Q: What surface does this nanobody cover on its target, an Hpt domain-containing protein from Micrococcaceae?

Target: MHLVGFGTKLDTAPIRKLAEDLSAEAALRFVDDYLGMLPGRLKRILRAVDQEDAKVALDALLSLRVTSSMSGALDTAASCRELESLVRAGHFAQARAEATRLSTELHYLQDAAPDVLQRARDELSRTSWN

Starting binder: QVKLEESGGGLVQAGRSLRLSCAASEHLSGFFFVGWFRQAPGKERESVAVIHVSFGVISYADSVKGRFTISRDNAKKTLYLQMNSLKPEDTAVYYCAAVGRGPNDHISWGQGTQVTVSS

Predicted structure:
């Protein structure tokens, strides 16, 4: 799990690609939508891992991994993949510890979100310079 | 609870094509994402192609980019996967999946359809 190196930022390349396909506003709304879904997705992961319910845990992790990748949260996607591996191996004590770390990391991501969204907005504005 | 039913799998020679279909019991427009996943024996289930429904954003696995195309027909409540230039490593059970927008939504899975690619 890459907690220290996550750095509270999203990779802006997926956001830039979204803005080319949609609009700058729509791309930012897409990321905001992702951030709004995180608390519920995390709660489901933590509960399933604590209950050692592999089927539910794997489904919840997969959902978070896919949407994290699409939203540019690549460190979060990598953490989900590692957790899926632990759950498949039946290492639920380790999975519980790693899921708790992921929850902490996502709090940092949510705290950093205004700065990340503003940086993405600034990048998208520069592409229309006269 | 949405029901998903895959069809179109089978045995096919490398280099050939298959088209998978997934019939849904509900309109696709209400989901957060819909997509295709696959699982080879002894391997982890992996995403193949996913559509974020509200924004139409599509993501492909690197291993299938340029060969596979996901599409949907909302009127028919059907998701498609066109698989061209098939390789033996594409051999897997292919699953259709849909996720709702609620905070506690579960992934709905189809039963899966076997795709076997022979050399």
């Amino acid at each position: 799990m890459h907690l220290v190196g996550f750095g509270t930022k999203l990779d802006t390349a997926p956001i830039r690609k979204l803005a080319e396909d949609l609009s700058a506003e729509a791309a930012l709304r897409f990321v905001d939508d992702y951030l709004g879904m995180l608390p519920g997705r995390l709660k489901r992961i933590l509960r399933a891992v604590d209950q050692e319910d592999a089927k539910v845990a794997l489904d919840a992790l997969l959902s978070l991994r896919v949407t994290s990748s699409m939203s540019g949260a690549l460190d979060t996607a990598a953490s989900c993949r590692e957790l899926e591996s632990l759950v498949r191996a039946g290492h639920f004590a380790q999975a519980r510890a790693e899921a708790t770390r992921l929850s902490t990391e996502l709090h940092y991501l949510q705290d950093a979100a205004p700065d990340v969204l503003q940086r993405a907005r600034d990048e998208l504005s520069r592409t229309s310079w006269n | 609870q949405v029901k998903l039913e895959e069809s179109g799998g089978g045995l096919v020679q490398a280099g050939r094509s298959l088209r998978l279909s997934c019939a849904a019991s509900e309109h696709l427009s209400g989901f957060f994402f819909v997509g295709w996943f696959r699982q080879a024996p002894g391997k982890e289930r992996e995403s193949v192609a996913v559509i974020h429904v509200s924004f139409g954003v599509i993501s492909y696995a690197d291993s299938v980019k340029g060969r596979f195309t996901i599409s949907r027909d909302n009127a028919k409540k059907t998701l498609y996967l066109q698989m061209n230039s098939l390789k033996p490593e594409d051999t897997a059970v292919y699953y259709c999946a849909a996720v709702g927008r609620g905070p506690n939504d579960h992934i709905s899975w189809g039963q899966g359809t076997q795709v076997t690619v022979s050399s």

A: It covers a mostly helical face. Numbered sequentially along each chain, the target offers hydrophobic Phe30, Leu62, Val66 and Met70, along with charged Arg29, Asp33, Arg41, Arg44 and Asp59. Every structure and effect on binding here is a computational prediction, not a measurement. Each variant is compared with the baseline, the best design so far.

Q: Binder Phe55 rests on target Leu22, Arg29 and Phe30, Gly100 grazes target Arg41, and Asp105 has a backbone hydrogen bond to target Arg44. True or false: with F55Y, G100N and D105N, the binder no longer binds as well as the baseline.

A: True, it is predicted to bind far less well. No reliable placement emerges, and the three effects cannot be separated.

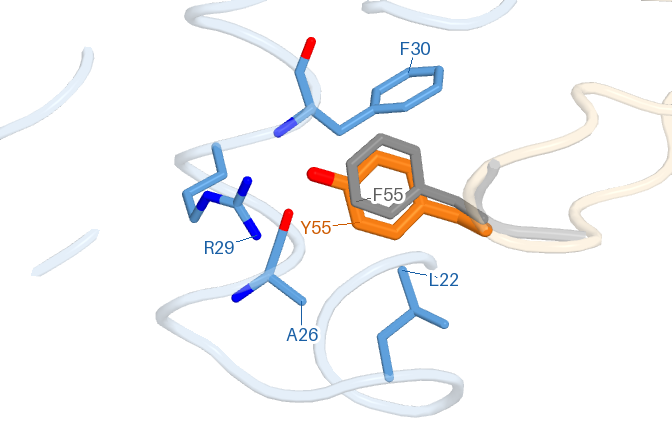
F55Y overlaid on the earlier pose, with the old side chain gray, the new one orange, and target Leu22, Arg29 and Phe30 blue. Throughout, dashed lines are the polar contacts of just the one model drawn; some don't hold up in repeat predictions, and the text doesn't count them.

Q: Binder Phe33, in CDR1, lies against target Val66 and Thr67. How would F33T change engagement?

A: It greatly weakens predicted engagement, leaving the binding position uncertain. Threonine is probably too small and polar to cover this patch as the ring does.

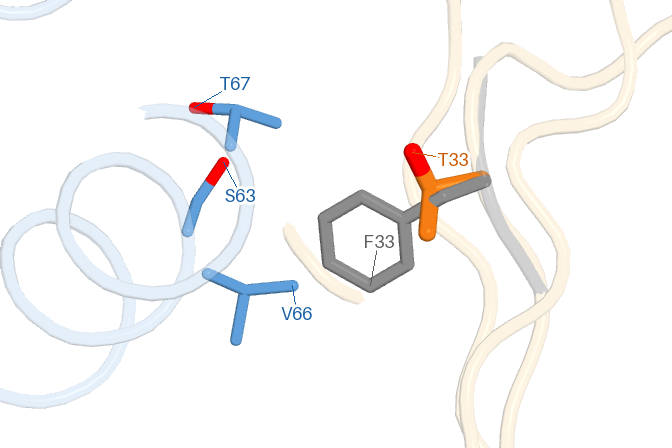
F33T on the earlier pose, beside target Ser63, Val66 and Thr67.

Q: In CDR3, Ile107 contacts target Asp59, Leu62 and Ser63. Which direction does binding move with I107K?

A: Sharply downward in the prediction, with no dependable complex. Lysine could in principle pair with Asp59, but a long charged chain likely suits Leu62 poorly.

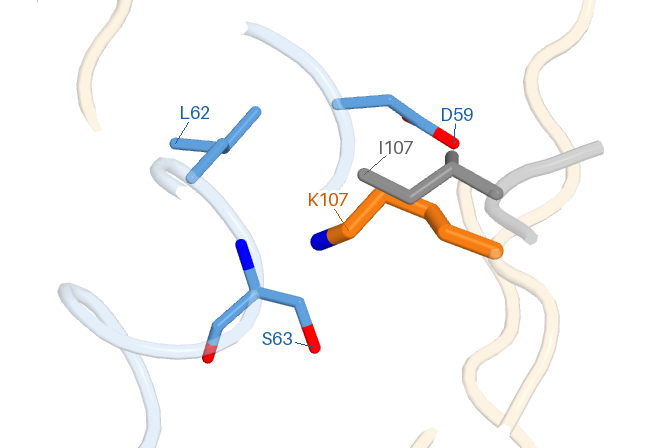
I107K beside target Asp59, Leu62 and Ser63.

Q: CDR3's Arg101 forms a salt bridge with target Asp33 and leans on Met37. I'm worried R101T might wreck binding. Should I be?

A: Yes, binding is predicted to worsen, and the docking becomes uncertain. Short, neutral threonine presumably replaces neither contact in this baseline.

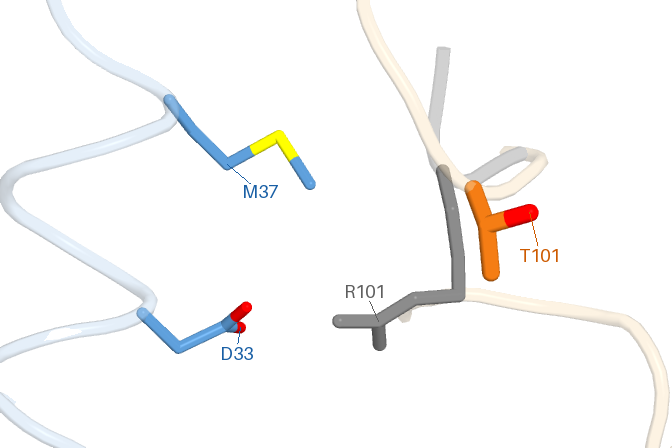
R101T on the earlier pose, near target Asp33 and Met37.

Q: CDR3's Asp105 has that backbone bond to target Arg44. Would the binder bind better or worse after D105L?

A: Far worse, the prediction suggests, with no trustworthy arrangement. A greasy side chain probably fits poorly among target Arg41, Arg44 and Ser63.

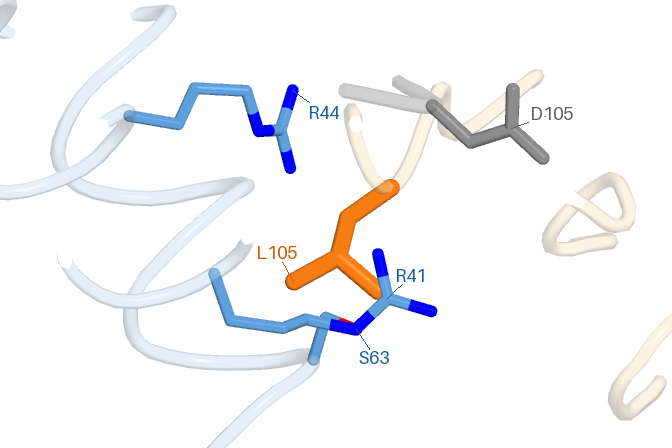
D105L on the earlier pose, near target Arg41, Arg44 and Ser63.

Q: Back to binder Ile107, against target Asp59, Leu62 and Ser63. Predict the direction in which I107V shifts affinity.

A: Upward; predicted affinity rises greatly, making this the baseline. Valine still touches Asp59 and Leu62 and adds backbone hydrogen bonds to target Lys55 and Asp59. Binder Asp105 loses its backbone bond but settles against target Ser63, while binder Arg101 loses its salt bridge and binder Phe37 leaves target Val66. Removing one carbon may let CDR3 seat more closely.

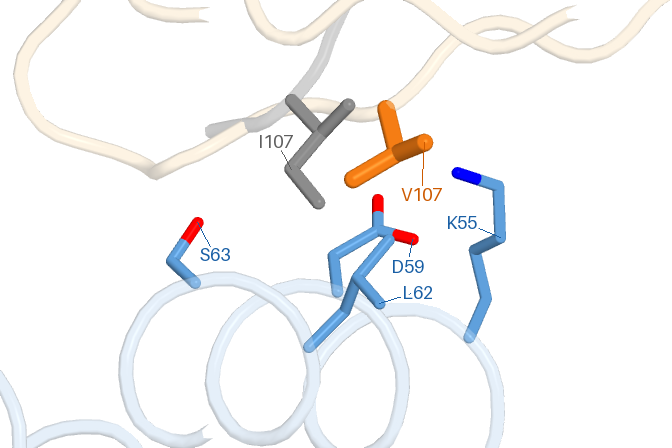
I107V with target Lys55, Asp59, Leu62 and Ser63.

Q: Binder Asp105 now pairs with target Arg41 and Arg44, touches Ala60 and hydrogen-bonds to Ser63. Binder Phe55 and Val107 sit as described. True or false: with F55W, D105Y and V107H, binding falls below the baseline.

A: True, modelled binding falls far below it, without a convincing placement. All three side chains grow, so crowding is plausible, but none can be singled out.

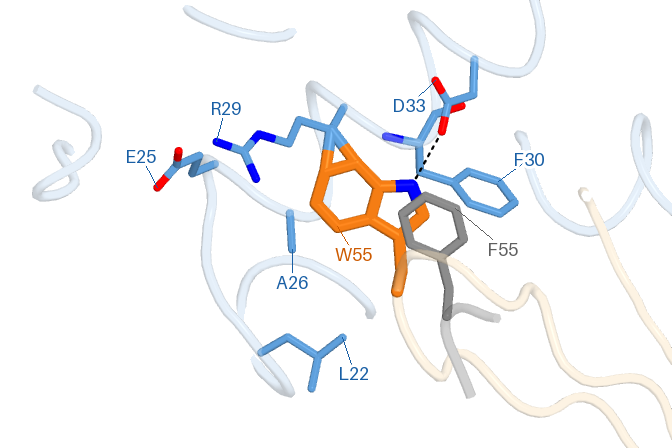
F55W among target Leu22, Arg29, Phe30 and Asp33.

Q: How would D105W alone, replacing that partner of target Arg41 and Arg44, change engagement?

A: It is expected to weaken engagement severely, and no clear binding mode remains. As with leucine, a hydrophobic side chain seems unsuited to this polar site.

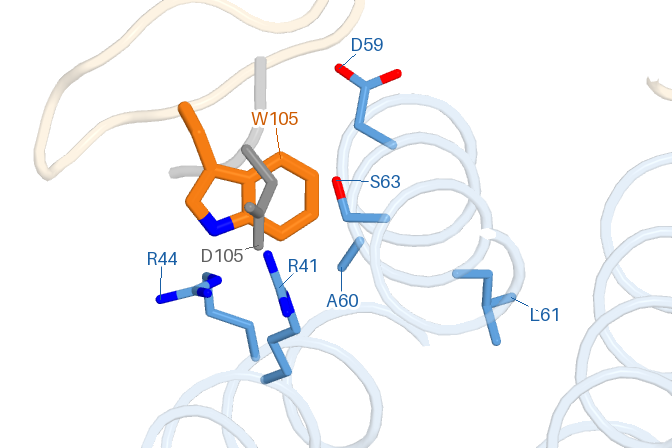
D105W on the earlier pose, near target Arg41, Arg44, Ala60 and Ser63.

Q: CDR2's Phe55 still lies on target Leu22, Arg29 and Phe30. Which direction does binding move with F55R?

A: Steeply downward, as computed. Arginine keeps the Arg29 and Phe30 contacts and bridges to target Asp33, but leaves Leu22, and binder Phe32 loses target Arg41. Repulsion from nearby Arg29 and loss of the ring likely outweigh the new salt bridge.

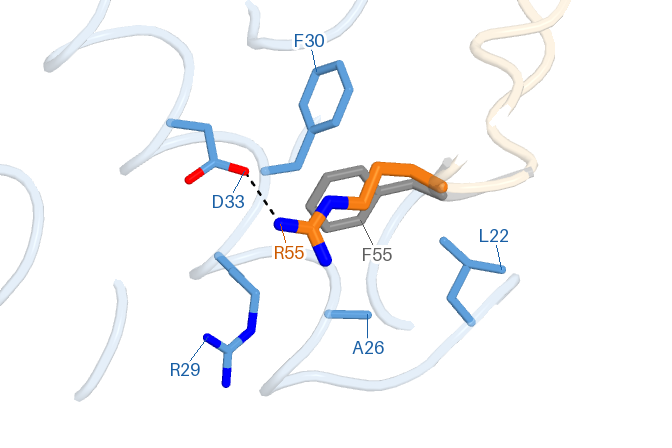
F55R with target Leu22, Arg29, Phe30 and Asp33.

Q: His52, in CDR2, sits against target Phe30 and Met70. Should I worry about H52L?

A: Yes, binding is predicted to worsen. Leucine touches both residues too, so local contacts don't explain it. Small shifts may matter, since binder Phe32 loses target Arg41 and binder Val57 loses target Phe30.

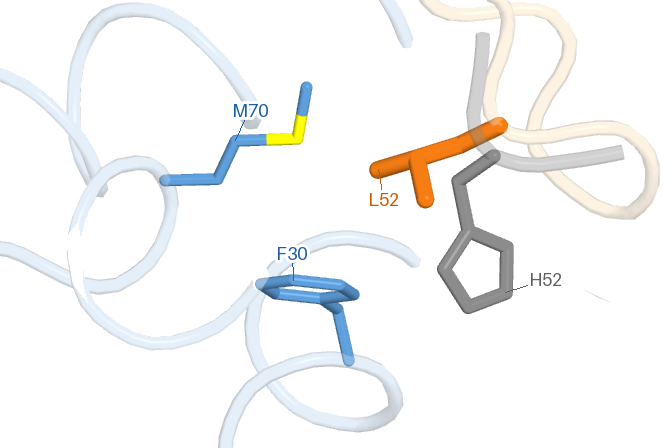
H52L against target Phe30 and Met70.

Q: CDR1's Phe32 contacts target Met37, Arg41 and Thr67, binder Phe55 covers its usual patch, and binder Ile58 brushes target Lys17. Is binding better or worse after F32R, F55I and I58D?

A: Much worse in the prediction, with no reliable complex. Losing two rings or putting positive charge near Arg41 could contribute, but the causes are entangled.

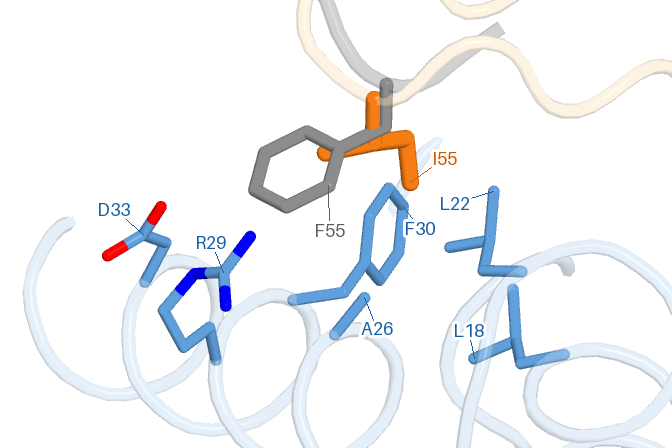
F55I on the earlier pose, near target Leu22, Arg29 and Phe30.

Q: Binder Phe32 and Phe55 have those same contacts, and CDR3's His106 skims target Lys55 and Asp59. Predict how F32E, F55Y and H106T shift affinity.

A: Upward; computed affinity rises, and all three enter the baseline. Glu32 forms a salt bridge with target Arg41. Tyr55 rests on target Arg29 and Phe30 and hydrogen-bonds to Asp33, while Thr106 stays peripheral. The new polar pairings may help, though neither is isolated. F55Y also appears in the first variant, so a losing combination need not condemn each member.

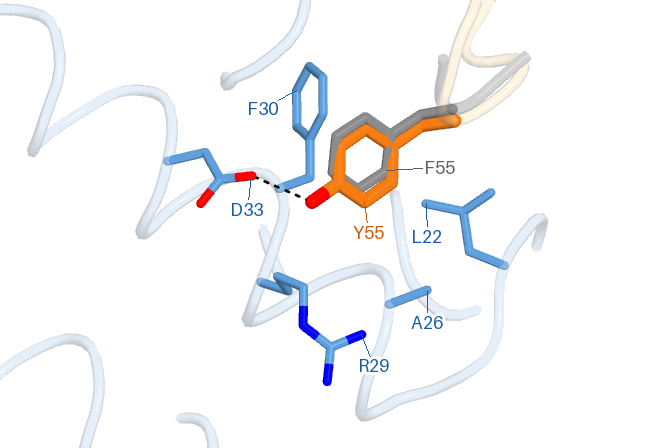
F55Y with target Leu22, Arg29, Phe30 and Asp33.

Q: Binder Asp105 now bridges to target Arg41 and touches Ser63. True or false: with D105N, the binder no longer binds as well.

A: False; it is predicted to bind about as well, and the baseline keeps aspartate. Asparagine hydrogen-bonds to target Arg44 and Ser63, and both it and binder Pro103 make backbone bonds to Arg44. These seem to offset the lost charge.

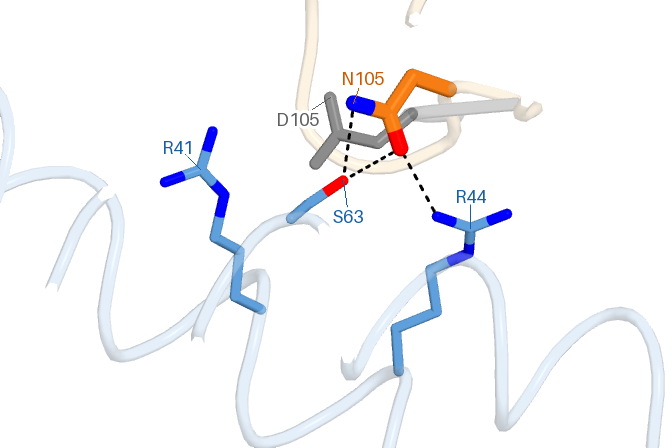
D105N beside target Arg41, Arg44 and Ser63.

Q: Binder Glu32 pairs with target Arg41, His52 meets target Phe30 and Met70, and Val107 meets target Asp59 and Leu62. How would E32Y, H52I and V107Y change engagement?

A: They weaken modelled engagement greatly. Tyr32 trades the salt bridge for contact with target Thr67, Ile52 keeps the same partners, and Tyr107 adds hydrogen bonds to target Ser63. Binder Phe33 loses target Ser63 and Thr67, and binder Ser47 loses its bond to target Arg65. The tyrosines may displace Phe33, but blame can't be assigned.

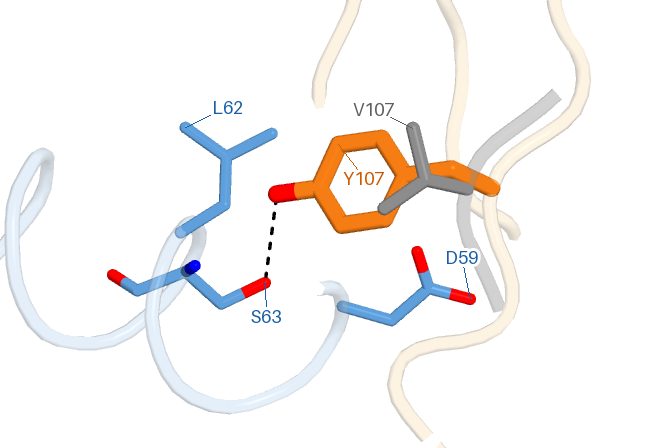
V107Y with target Asp59, Leu62 and Ser63.

Q: Binder Thr106 only grazes target Arg44, Lys55 and Asp59. Which direction does binding move with T106S?

A: Nowhere; the prediction stays roughly flat, and threonine remains. Serine makes the same faint contacts, though binder Asp105 loses its bridge to target Arg41. The missing methyl probably contributes little.

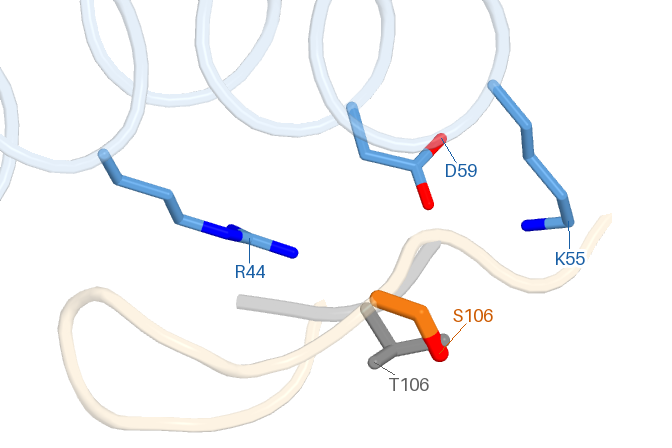
T106S near target Arg44, Lys55 and Asp59.

Q: Binder Tyr55 lies on target Arg29 and Phe30 and bonds to Asp33. I'm worried about Y55W. Should I be?

A: Yes, binding is expected to worsen. Tryptophan keeps the packing and adds target Ala26, and binder Val107 regains a backbone bond to target Lys55. The Asp33 hydrogen bond disappears, however, and extra bulk apparently doesn't compensate.

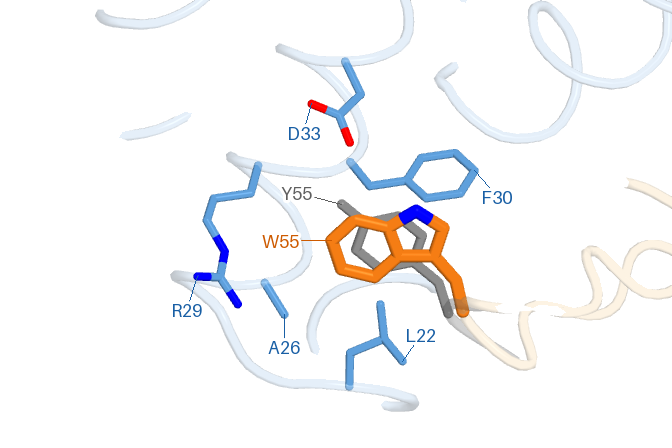
Y55W among target Ala26, Arg29, Phe30 and Asp33.

Q: From those same Tyr55 contacts, would binding be better or worse after Y55T?

A: Far worse, as modelled. Threonine retains only target Phe30, while binder Ser47 and Val50 lose target Arg65 and Met70, respectively. Its hydroxyl probably cannot reach Asp33 without the ring's length.

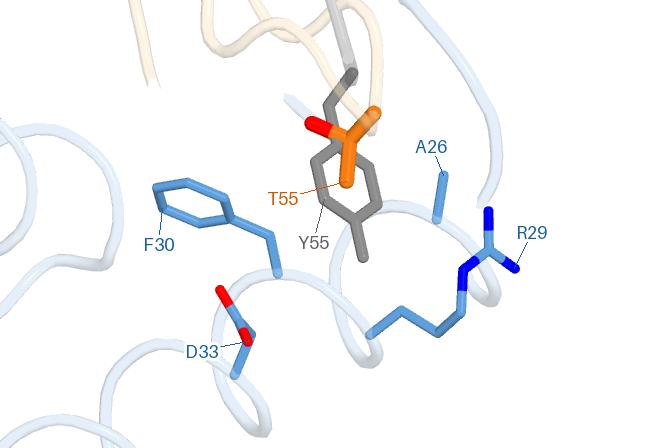
Y55T near target Arg29, Phe30 and Asp33.

Q: CDR3's Val99 scarcely reaches target Ser63. Predict the direction in which V99A shifts affinity.

A: Upward; predicted affinity rises, and alanine joins the baseline. It too scarcely reaches Ser63. Binder Pro103 gains a backbone bond to target Arg44, while binder Phe33 loses target Thr67 and Asp105 loses its bridge to target Arg41. The benefit may come indirectly, through loop shape.

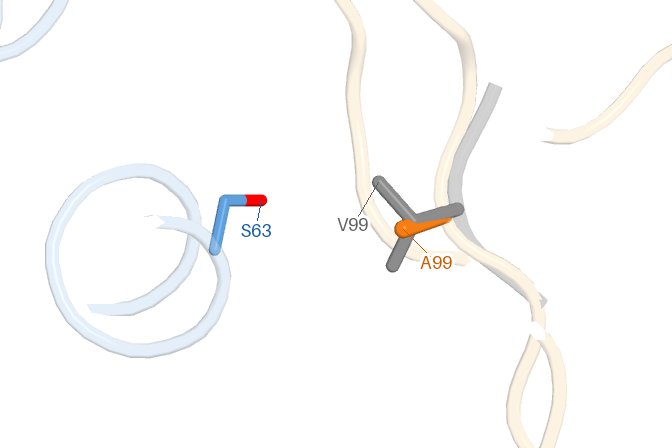
V99A beside target Ser63.

Q: Which design is best overall?

A: The one carrying F32E, F55Y, V99A, H106T and I107V. It is predicted to bind far better than the start, with a confidently modelled interface.

Final binder: QVKLEESGGGLVQAGRSLRLSCAASEHLSGFEFVGWFRQAPGKERESVAVIHVSYGVISYADSVKGRFTISRDNAKKTLYLQMNSLKPEDTAVYYCAAAGRGPNDTVSWGQGTQVTVSS

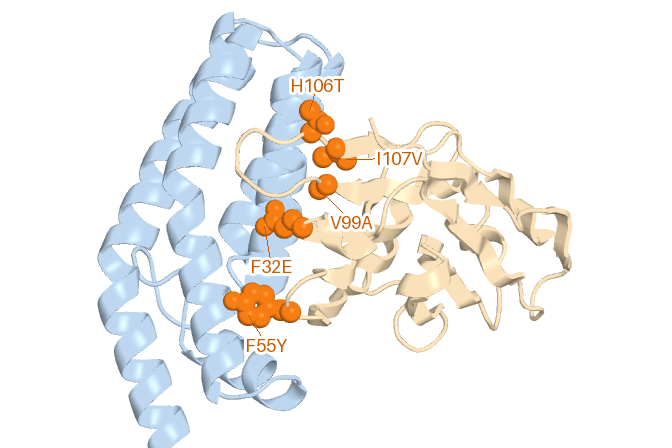
The final complex, with the target pale blue, the binder pale orange and the substituted side chains as orange spheres.

Q: What does this target want from a binder?

A: The predictions favor hydrophobic coverage with well-placed polar partners. Binder Phe33, Phe37, Val107 and Trp109 gather on target Leu62, while binder Val50, His52 and Val57 cover the patch formed by target Phe30, Val66 and Met70. Around them, binder Glu32 pairs with target Arg41, binder Glu44 with target Arg88, and CDR3 makes backbone bonds to target Arg44 and Asp59.

On the binder, they favor keeping the ring at 33 and histidine at 52, with tyrosine at 55 to combine packing and a hydrogen bond. CDR3 fares best with compact side chains: alanine at 99, valine at 107, and aspartate or asparagine at 105, while 106 accepts threonine or serine. They argue against lysine at 107, large hydrophobic residues at 105, and a positive, small or oversized residue at 55.